Scientist: The target is the twin-arginine translocation signal domain-containing protein from Halorarius, possibly one domain of it.
Target sequence: MRRRDLLRAAGAVGATALAGCTFGQSGLVDTRIDLDFEPRRQRRPRPIVVSWDDDAGAVFVQGFMYYGSSSCNRIGVTEVRYDAEADTLYTTLNSVEKGWFPNLGCTADMAASHYQVRFRFADSLPETVVVREDGSGANDERTVVRSEQERLCTTDHPEGSEAAAKAHWTCPEKYLRASVSVDSEE
Starting minibinder: PSALEKFVDLYESFQKRAREERRKHGFSEKSLEERFDKKVPLKVEFIRENFEEIMAAGNDPEKHRAIDKRFKREKMGMSDEEFDAYMALVDATQ

Predicted complex (target, then binder):
């Protein structure tokens, strides 16, 4: 077998692992982005929301960001790195070019959309997730620690408290009460 | 002006307008510098060096991918392995 054929075959099998893992991560097996994602609740300002799902073996990251020309750009995941010593997943959402080298004749708009990324793991889920939106104009970065978020989102907080406000804006929708939607109409 | 010069002028004009639109939408100066001020001159240099190949690629997405891969290697310091991993990640759409 030619060496190039072996590398290509190993790369294709390794690309399945590499497609799920980037920069030497061992526990992460798959990354997928959904650009047709629509959250059930519209929140303003638009937070980066991280959720853990043990049954799915996955961490979900959802957000909203500007990405540039609707004809030439889209949202993409441009970095995924797992730090085993810190038990931390690092990821970056960015504006990526679609199609042509180079793109010419791009529309003059500034488009935005929702996204959801699924990070599937073979073993345990990371305790911490660091998300950057490097295309939203603010270089927004959000760090979410699983245990801290679960405590925040499962604790009853006094109405009007800082903790109640933080839970409302940052908790996954599964923790939010569906029947009270006054904030969603703002 | 030659076809190459018209192509470069058009590309640079679009990038300048794209930079201003992102600035108006609150993109940080660091992000703008990295995406435009650093990258655009390198891409212009590459376009000048490879113009016939770029035009010959037409509408063939695999040829455009191969051209981008060489641009990233030669001008941006990205290895072929890094590019392939990066594109696998970027292409992970559901």
């Amino acid at each position: 077998m030619r060496r190039r054929d072996l590398l290509r075959a190993a790369g294709a099998v390794g690309a399945t692992a590499l497609a799920g893992c980037t920069f030497g991560q061992s526990g992460l097996v798959d990354t997928r982005i959904d650009l047709d994602f629509e959250p059930r609740r519209q929140r303003r300002p638009r937070p980066i929301v991280v959720s853990w799902d043990d049954d799915a073996g996955a961490v979900f990251v959802q957000g909203f960001m500007y990405y540039g020309s609707s004809s030439c750009n889209r949202i993409g995941v441009t970095e995924v790195r797992y730090d085993a010593e810190a038990d931390t997943l690092y990821t970056t959402l960015n504006s990526v070019e679609k199609g042509w080298f180079p793109n010419l004749g791009c529309t003059a708009d500034m488009a935005a959309s929702h996204y959801q990324v699924r990070f599937r793991f073979a073993d345990s889920l990371p305790e911490t997730v660091v998300v950057r939106e490097d295309g939203s104009g603010a270089n927004d970065e959000r760090t979410v620690v699983r245990s801290e978020q679960e405590r925040l989102c499962t604790t009853d907080h006094p109405e009007g408290s800082e903790a109640a406000a933080k839970a409302h804006w940052t908790c996954p929708e599964k923790y939010l009460r569906a029947s009270v939607s006054v904030d969603s109409e703002e | 002006p030659s076809a190459l010069e018209k192509f470069v002028d058009l590309y640079e004009s679009f990038q300048k307008r794209a930079r201003e639109e992102r600035r108006k939408h609150g993109f940080s100066e660091k992000s703008l510098e990295e995406r435009f001020d650093k990258k655009v001159p390198l891409k212009v240099e590459f376009i000048r060096e490879n113009f016939e190949e770029i035009m010959a690629a037409g509408n063939d997405p695999e040829k455009h991918r191969a051209i981008d891969k060489r641009f990233k290697r030669e001008k941006m310091g990205m290895s072929d392995e890094e590019f392939d991993a990066y594109m696998a990640l970027v292409d992970a759409t559901q």
Every structure and binding effect discussed here is plausible, but computed rather than measured. With the starting design as the template, what happens with a double mutant, L to F at position 10 and S to R at position 28?

Colleague: In the template, L10 on helix 1 packs against the target's L104. S28, in the loop after that helix, pairs backbone to backbone with the target's G137 and hydrogen-bonds to N139. The double mutant is far less likely to bind, by the model, so the template stays. No reliable placement on the target emerges, leaving no new contacts to read. Arginine's bulk and charge may suit the serine's place poorly, but the two mutations aren't separated.

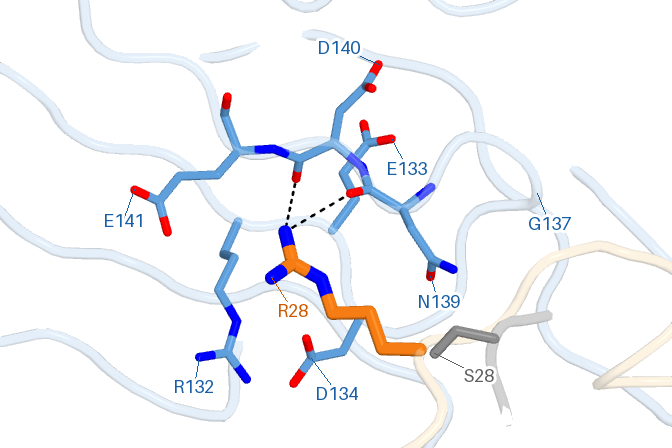
Close-up of S to R at position 28, old side chain gray, new one orange, and target residues R132, E133, D134, G137, N139, D140 and E141 blue. Throughout, dashed lines are the polar contacts of just the one model drawn; the text goes by what most predictions agree on, which may be fewer bonds.

Scientist: And R to Q at position 22, on helix 1, together with Y to F at position 86, on helix 4?

Colleague: R22's side chain hydrogen-bonds to the target's S95 and to the backbone of Y67, and it rests on M110. Y86 packs against the target's T78. By the model, this mutant too is far less likely to bind than the template, which is kept. The predicted complex is again too uncertain to show what Q22 or F86 would touch, so the cause stays open.

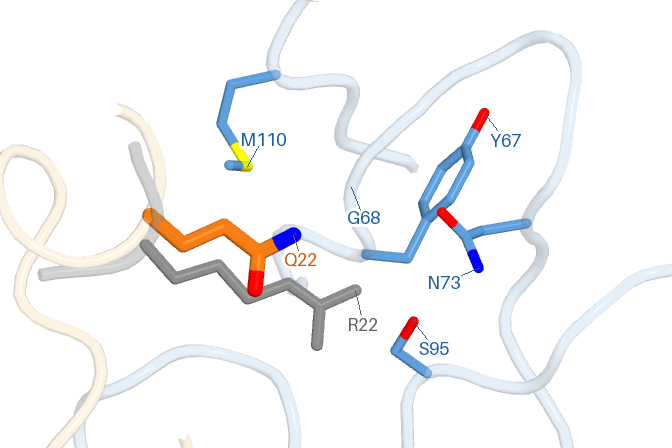
Close-up of R to Q at position 22, with target residues Y67, G68, N73, S95 and M110.

Scientist: Next, E to Q at position 21 on helix 1, with D to S at position 68 on helix 3.

Colleague: E21 only grazes the target's M110, while D68 packs against F101. The mutant is about as likely to bind as the template, by the model, and isn't carried forward. Q21's side chain gains a hydrogen bond to the target's A108 backbone, but S68 has little contact left with F101, and S28 loses its bond to N139. These gains and losses may roughly cancel.

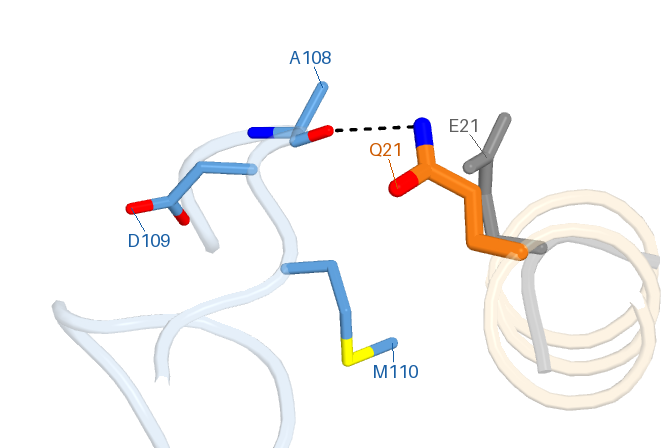
Close-up of E to Q at position 21, with target residues A108, D109 and M110.

Scientist: Now a single mutation, F to L at position 27, in the loop after helix 1.

Colleague: F27 packs against the target's Y66, G135, S136 and G137, and its backbone pairs with that of G137. With leucine, the binder is far less likely to bind, by the model, and the template remains. The interface can't be placed with confidence. Leucine is still hydrophobic, so the missing aromatic ring is the likelier problem.

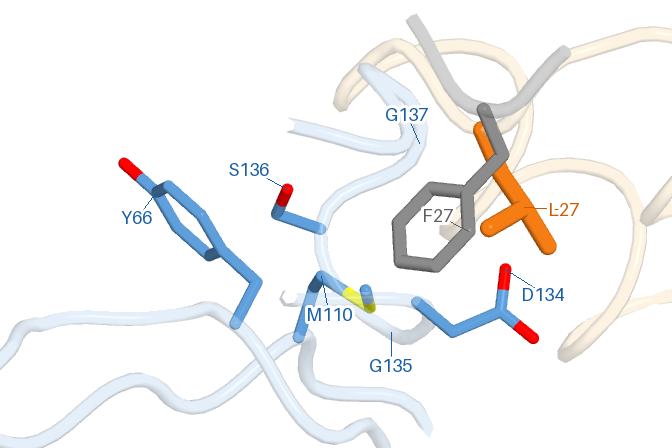
Close-up of F to L at position 27, with target residues Y66, M110, D134, G135, S136 and G137.

Scientist: What about F to Y at the same position 27?

Colleague: That replaces the same phenylalanine contacts, but the mutant is about as likely to bind as the template, by the model. The template is unchanged. Y27 still packs on the target's G135 and S136, and its side chain hydrogen-bonds to the backbone of Y66. T93 gains a hydrogen bond to the target's R74, while S28 loses the one to N139. Keeping an aromatic ring probably explains why tyrosine is tolerated.

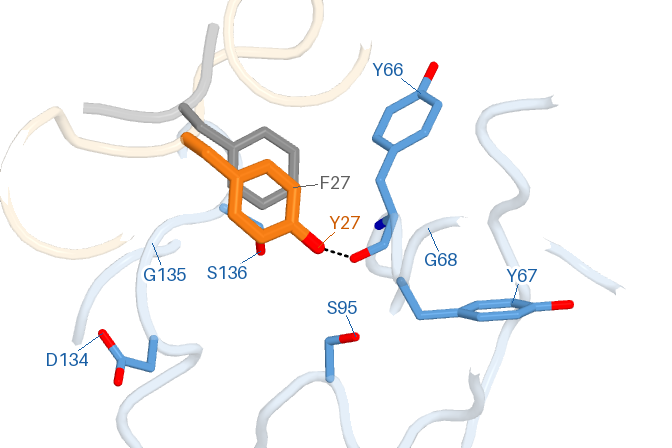
Close-up of F to Y at position 27, with target residues Y66, Y67, G68, S95, D134, G135 and S136.

Scientist: Take R to F at position 22 with R to K at position 35, on helix 2.

Colleague: R22 has the polar contacts with Y67 and S95 described earlier, plus M110. R35's side chain hydrogen-bonds to the target's S95 backbone. This mutant is more likely to bind, by the model, and becomes the new template. F22 packs on the target's G68, S95 and M110. K35 keeps the S95 backbone bond and adds one to N94, though F27 no longer packs on S136. Hydrophobic packing by F22 may help, but the pair can't be split.

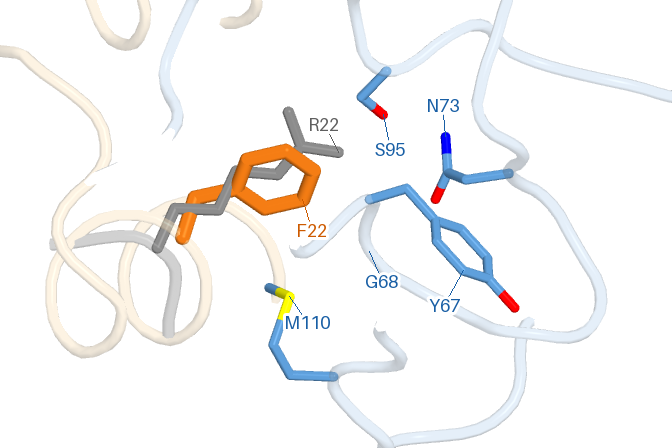
Close-up of R to F at position 22, with target residues Y67, G68, N73, S95 and M110.

Scientist: From that new template, F to M at position 22 and D to M at position 60, in the loop before helix 3?

Colleague: F22 covers the target's G68, S95 and M110, while D60 scarcely meets W100. By the model, the mutant is far less likely to bind, so it is dropped. The binder settles in a different pose, where M22 packs on the target's F101, G105 and C106 and M60 just brushes F64. Methionine lacks the aromatic ring, which may matter, but M60 could also contribute.

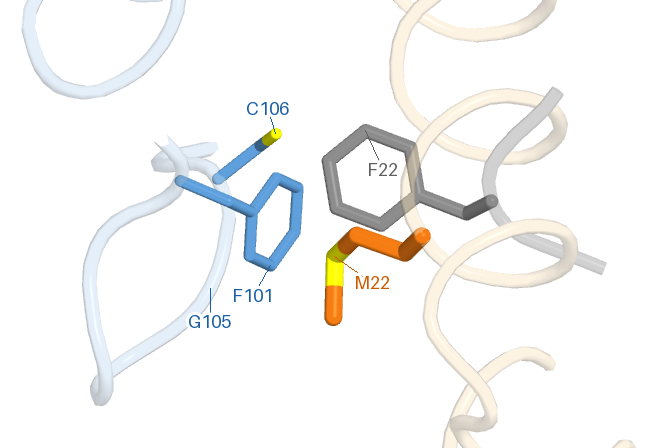
Close-up of F to M at position 22, the old binder laid onto the new pose, with target residues F101, G105 and C106.

Scientist: Then K to F at position 35, with Y to A at position 86.

Colleague: K35 hydrogen-bonds to the target's N94 and to the backbone of S95; Y86 packs on T78. The model rates this mutant far less likely to bind, and the template holds. No dependable interface is predicted. Phenylalanine's side chain can't replace lysine's hydrogen bonds, and alanine offers much less surface than tyrosine, so either change could be harmful.

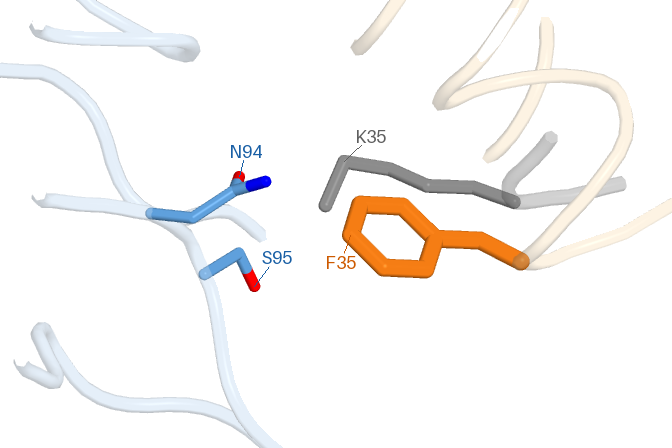
Close-up of K to F at position 35, with target residues N94 and S95.

Scientist: F to Q at position 14, on helix 1, by itself?

Colleague: F14 packs on the target's L104 and G105. Changed to glutamine, the binder is more likely to bind, by the model, and this mutant becomes the template. Q14's side chain hydrogen-bonds to the backbone of the target's N103, G105 and C106 while packing on L104 and C106. S28 also gains a backbone pairing with G135, although L10 leaves L104 and K35 loses its S95 bond. The likely benefit is a polar side chain meeting polar loop backbone.

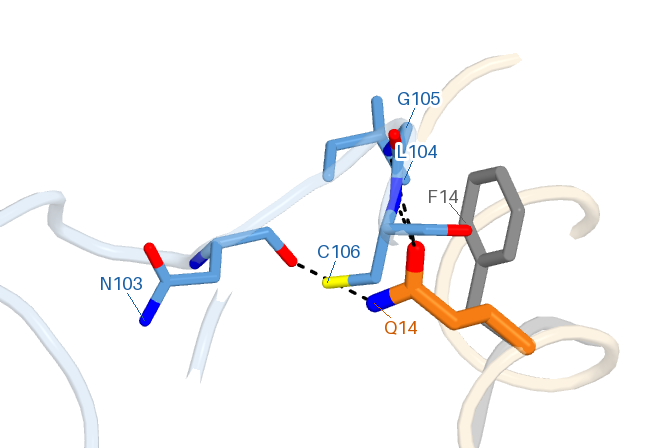
Close-up of F to Q at position 14, with target residues N103, L104, G105 and C106.

Scientist: With Q14 in place, try F to Q at position 7 on helix 1 and L to S at position 89 on helix 4.

Colleague: F7 packs on the target's P102 and L104. L89 lies across T31, V77, T78, E79 and V80, on the target's strands. The mutant is far less likely to bind, by the model, and the template stands. Q7 hardly reaches L104, and S89 offers just a side-chain hydrogen bond to the V77 backbone. Q14 also loses its bonds to N103 and C106. Less hydrophobic contact at both sites is a plausible cause, without saying which matters more.

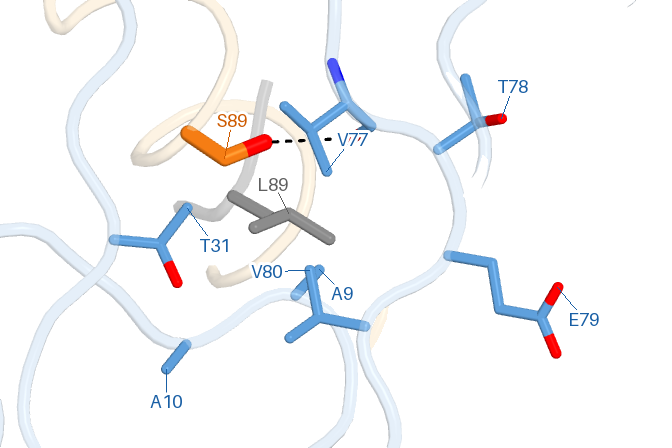
Close-up of L to S at position 89, with target residues A9, A10, T31, V77, T78, E79 and V80.

Scientist: How about H to R at position 25, on helix 1, with Q to N at position 94, at the chain's end?

Colleague: H25 packs on the target's Y66 and M110. Q94 packs on R32 and pairs its backbone with I33. This mutant is more likely to bind, by the model, and is the template from here. R25 touches the same two residues, and N94 keeps the I33 pairing without the R32 packing. S31 gains a hydrogen bond to the target's D134, but F27 and S28 lose backbone bonds to G135. These contacts don't clearly explain the improvement.

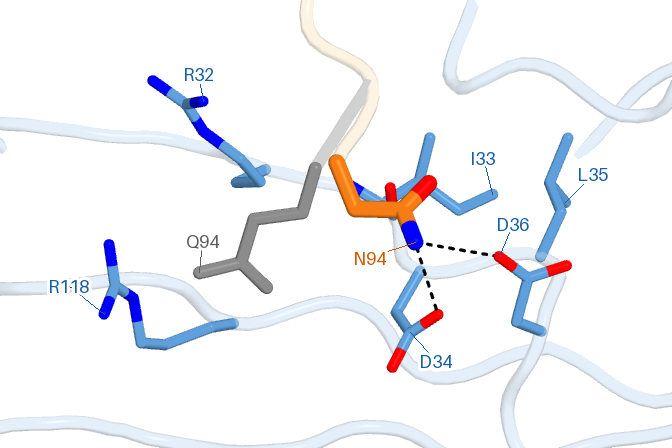
Close-up of Q to N at position 94, with target residues R32, I33, D34, L35, D36 and R118.

Scientist: On this template, F to V at position 7 and F to I at position 27?

Colleague: F7 packs on the target's P102 and L104, F27 on Y66, D134 and G135. With both mutations, the binder is far less likely to bind, by the model, and the template is retained. V7 scarcely meets L104. I27 packs on G135 and G137 and pairs with the latter's backbone, but misses Y66. K35's salt bridge with D134 goes too. Losing two aromatic rings is a reasonable explanation, with the shares unknown.

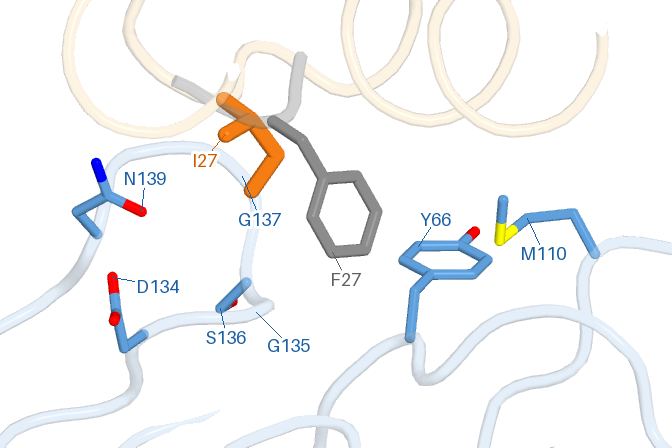
Close-up of F to I at position 27, with target residues Y66, M110, D134, G135, S136, G137 and N139.

Scientist: Q to M at position 14, paired with F to L at position 22?

Colleague: Q14 holds the backbone of the target's N103, G105 and C106, and F22 packs on G68, S95 and M110. By the model, the pair is far less likely to bind, leaving the template as it is. The pose is too uncertain to give new contacts. Methionine can't replace glutamine's hydrogen bonds, and leucine has no aromatic ring; either loss may contribute.

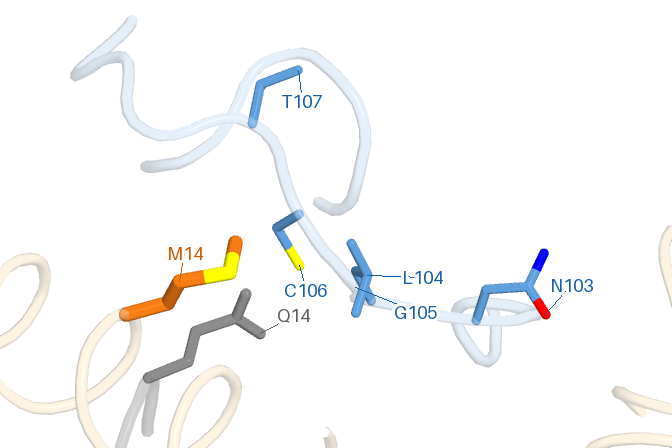
Close-up of Q to M at position 14, with target residues N103, L104, G105, C106 and T107.

Scientist: Y to L at position 11, on helix 1, alone?

Colleague: Y11 packs on the target's P102 and L104. Leucine makes the binder far less likely to bind, by the model, so tyrosine stays in the template. L11 still packs on L104 but loses P102, and S31 and K35 both let go of the target's D134. The smaller, non-aromatic side chain probably covers this loop less well.

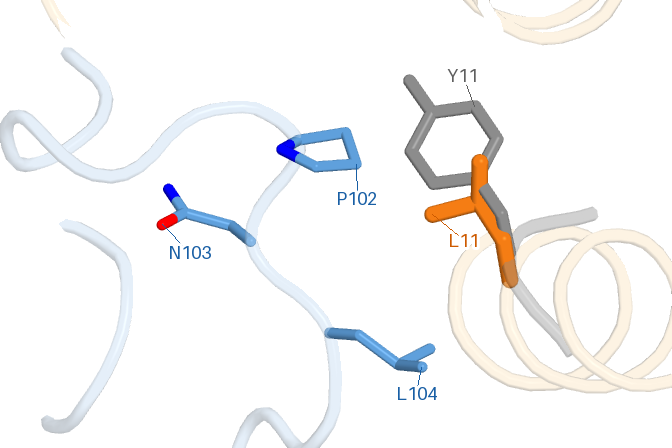
Close-up of Y to L at position 11, with target residues P102, N103 and L104.

Scientist: And Y to F at position 11, with D to Y at position 91 on helix 4?

Colleague: Y11 has those same two contacts, and D91 forms a salt bridge with the target's R74. This mutant is less likely to bind, by the model, though the drop is smaller than with leucine; the template stays. F11 keeps both P102 and L104. Y91 packs on R74 but carries no negative charge to pair with it, which may be part of the cost. The tyrosine's lost hydroxyl can't be excluded.

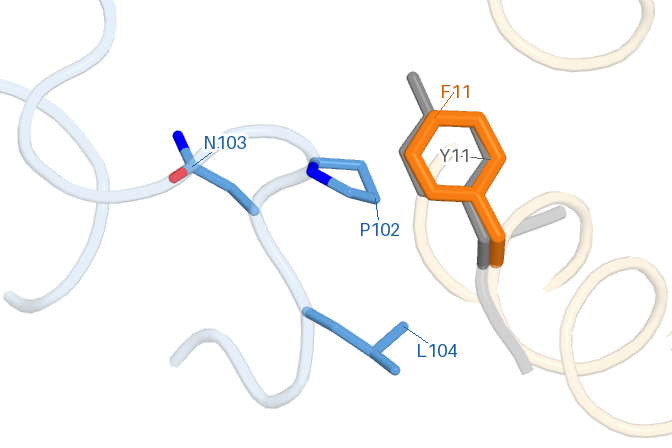
Close-up of Y to F at position 11, with target residues P102, N103 and L104.

Scientist: L to Y at position 89, plus T to I at position 93, in the tail after helix 4?

Colleague: L89 packs over the target's T31, V77, T78, E79 and V80, and T93 packs on I33. The double mutant is far less likely to bind, by the model, and isn't kept. No trustworthy pose shows where Y89 or I93 would go. Tyrosine may be too bulky for leucine's place, but isoleucine's part is unresolved.

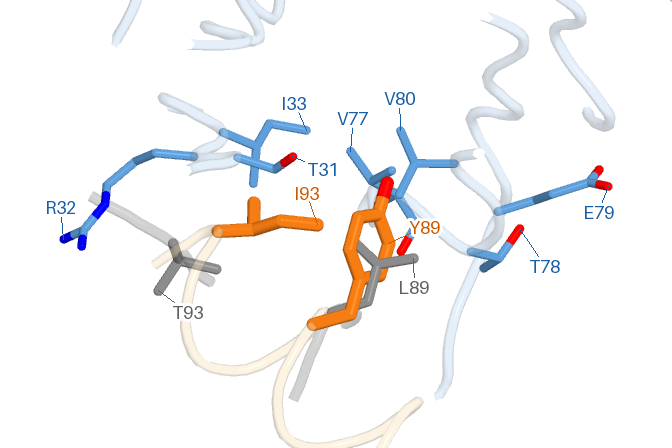
Close-up of L to Y at position 89 and T to I at position 93, the variant laid onto the earlier design's pose, with target residues T31, R32, I33, V77, T78, E79 and V80.

Scientist: T to E at position 93, with nothing else changed?

Colleague: T93 packs on the target's I33. With glutamate there, the binder is far less likely to bind, by the model, and the template is unchanged. E93 still touches I33, but the pose shifts: Y11 leaves L104, Y86 leaves T78, and K35 loses D134. A negative charge beside a hydrophobic isoleucine is a likely problem.

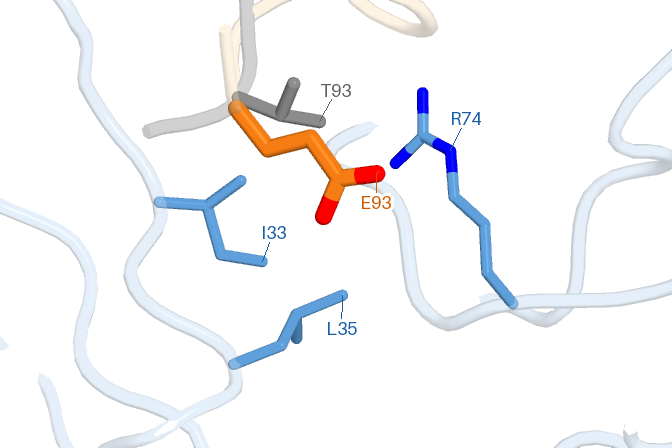
Close-up of T to E at position 93, with target residues I33, L35 and R74.

Scientist: So which design is the overall best, and what does this target want from a binder?

Colleague: The best is the template carrying F22, K35, Q14, R25 and N94. It is far more likely to bind than the starting design, by the model.
Best design: PSALEKFVDLYESQQKRAREEFRKRGFSEKSLEEKFDKKVPLKVEFIRENFEEIMAAGNDPEKHRAIDKRFKREKMGMSDEEFDAYMALVDATN

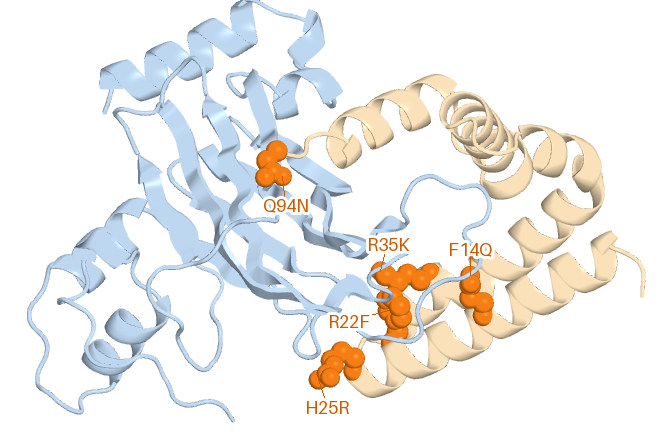
The whole final complex, target pale blue and binder pale orange, with side chains that differ from the start as orange spheres.

Colleague: The predictions favor covering the target's loop from W100 to C106. F46, I54, I67 and F71 pack on F101, and I47 on P102; none of these five was varied, so their importance is inferred from contacts alone. Y11 should stay aromatic, and preferably tyrosine: leucine alone fares far worse. F7 also looks worth keeping, though its replacements were only tested in pairs. Position 14 favors glutamine, which can hydrogen-bond to the loop's backbone.

Around Y66 and G135, position 27 wants an aromatic ring: phenylalanine and tyrosine score alike, while leucine alone is strongly disfavored. Phenylalanine at 22 and lysine at 35 look suitable, but they arrived together. At the strand edge, a mid-sized hydrophobic such as L89 seems preferable to serine or tyrosine, again from paired tests. D91 offers a charge partner for R74, and the backbones of A92 and N94 pair with I33. Avoid a negative charge at 93, and be cautious about trading aromatic rings for smaller aliphatic side chains at 11 and 27.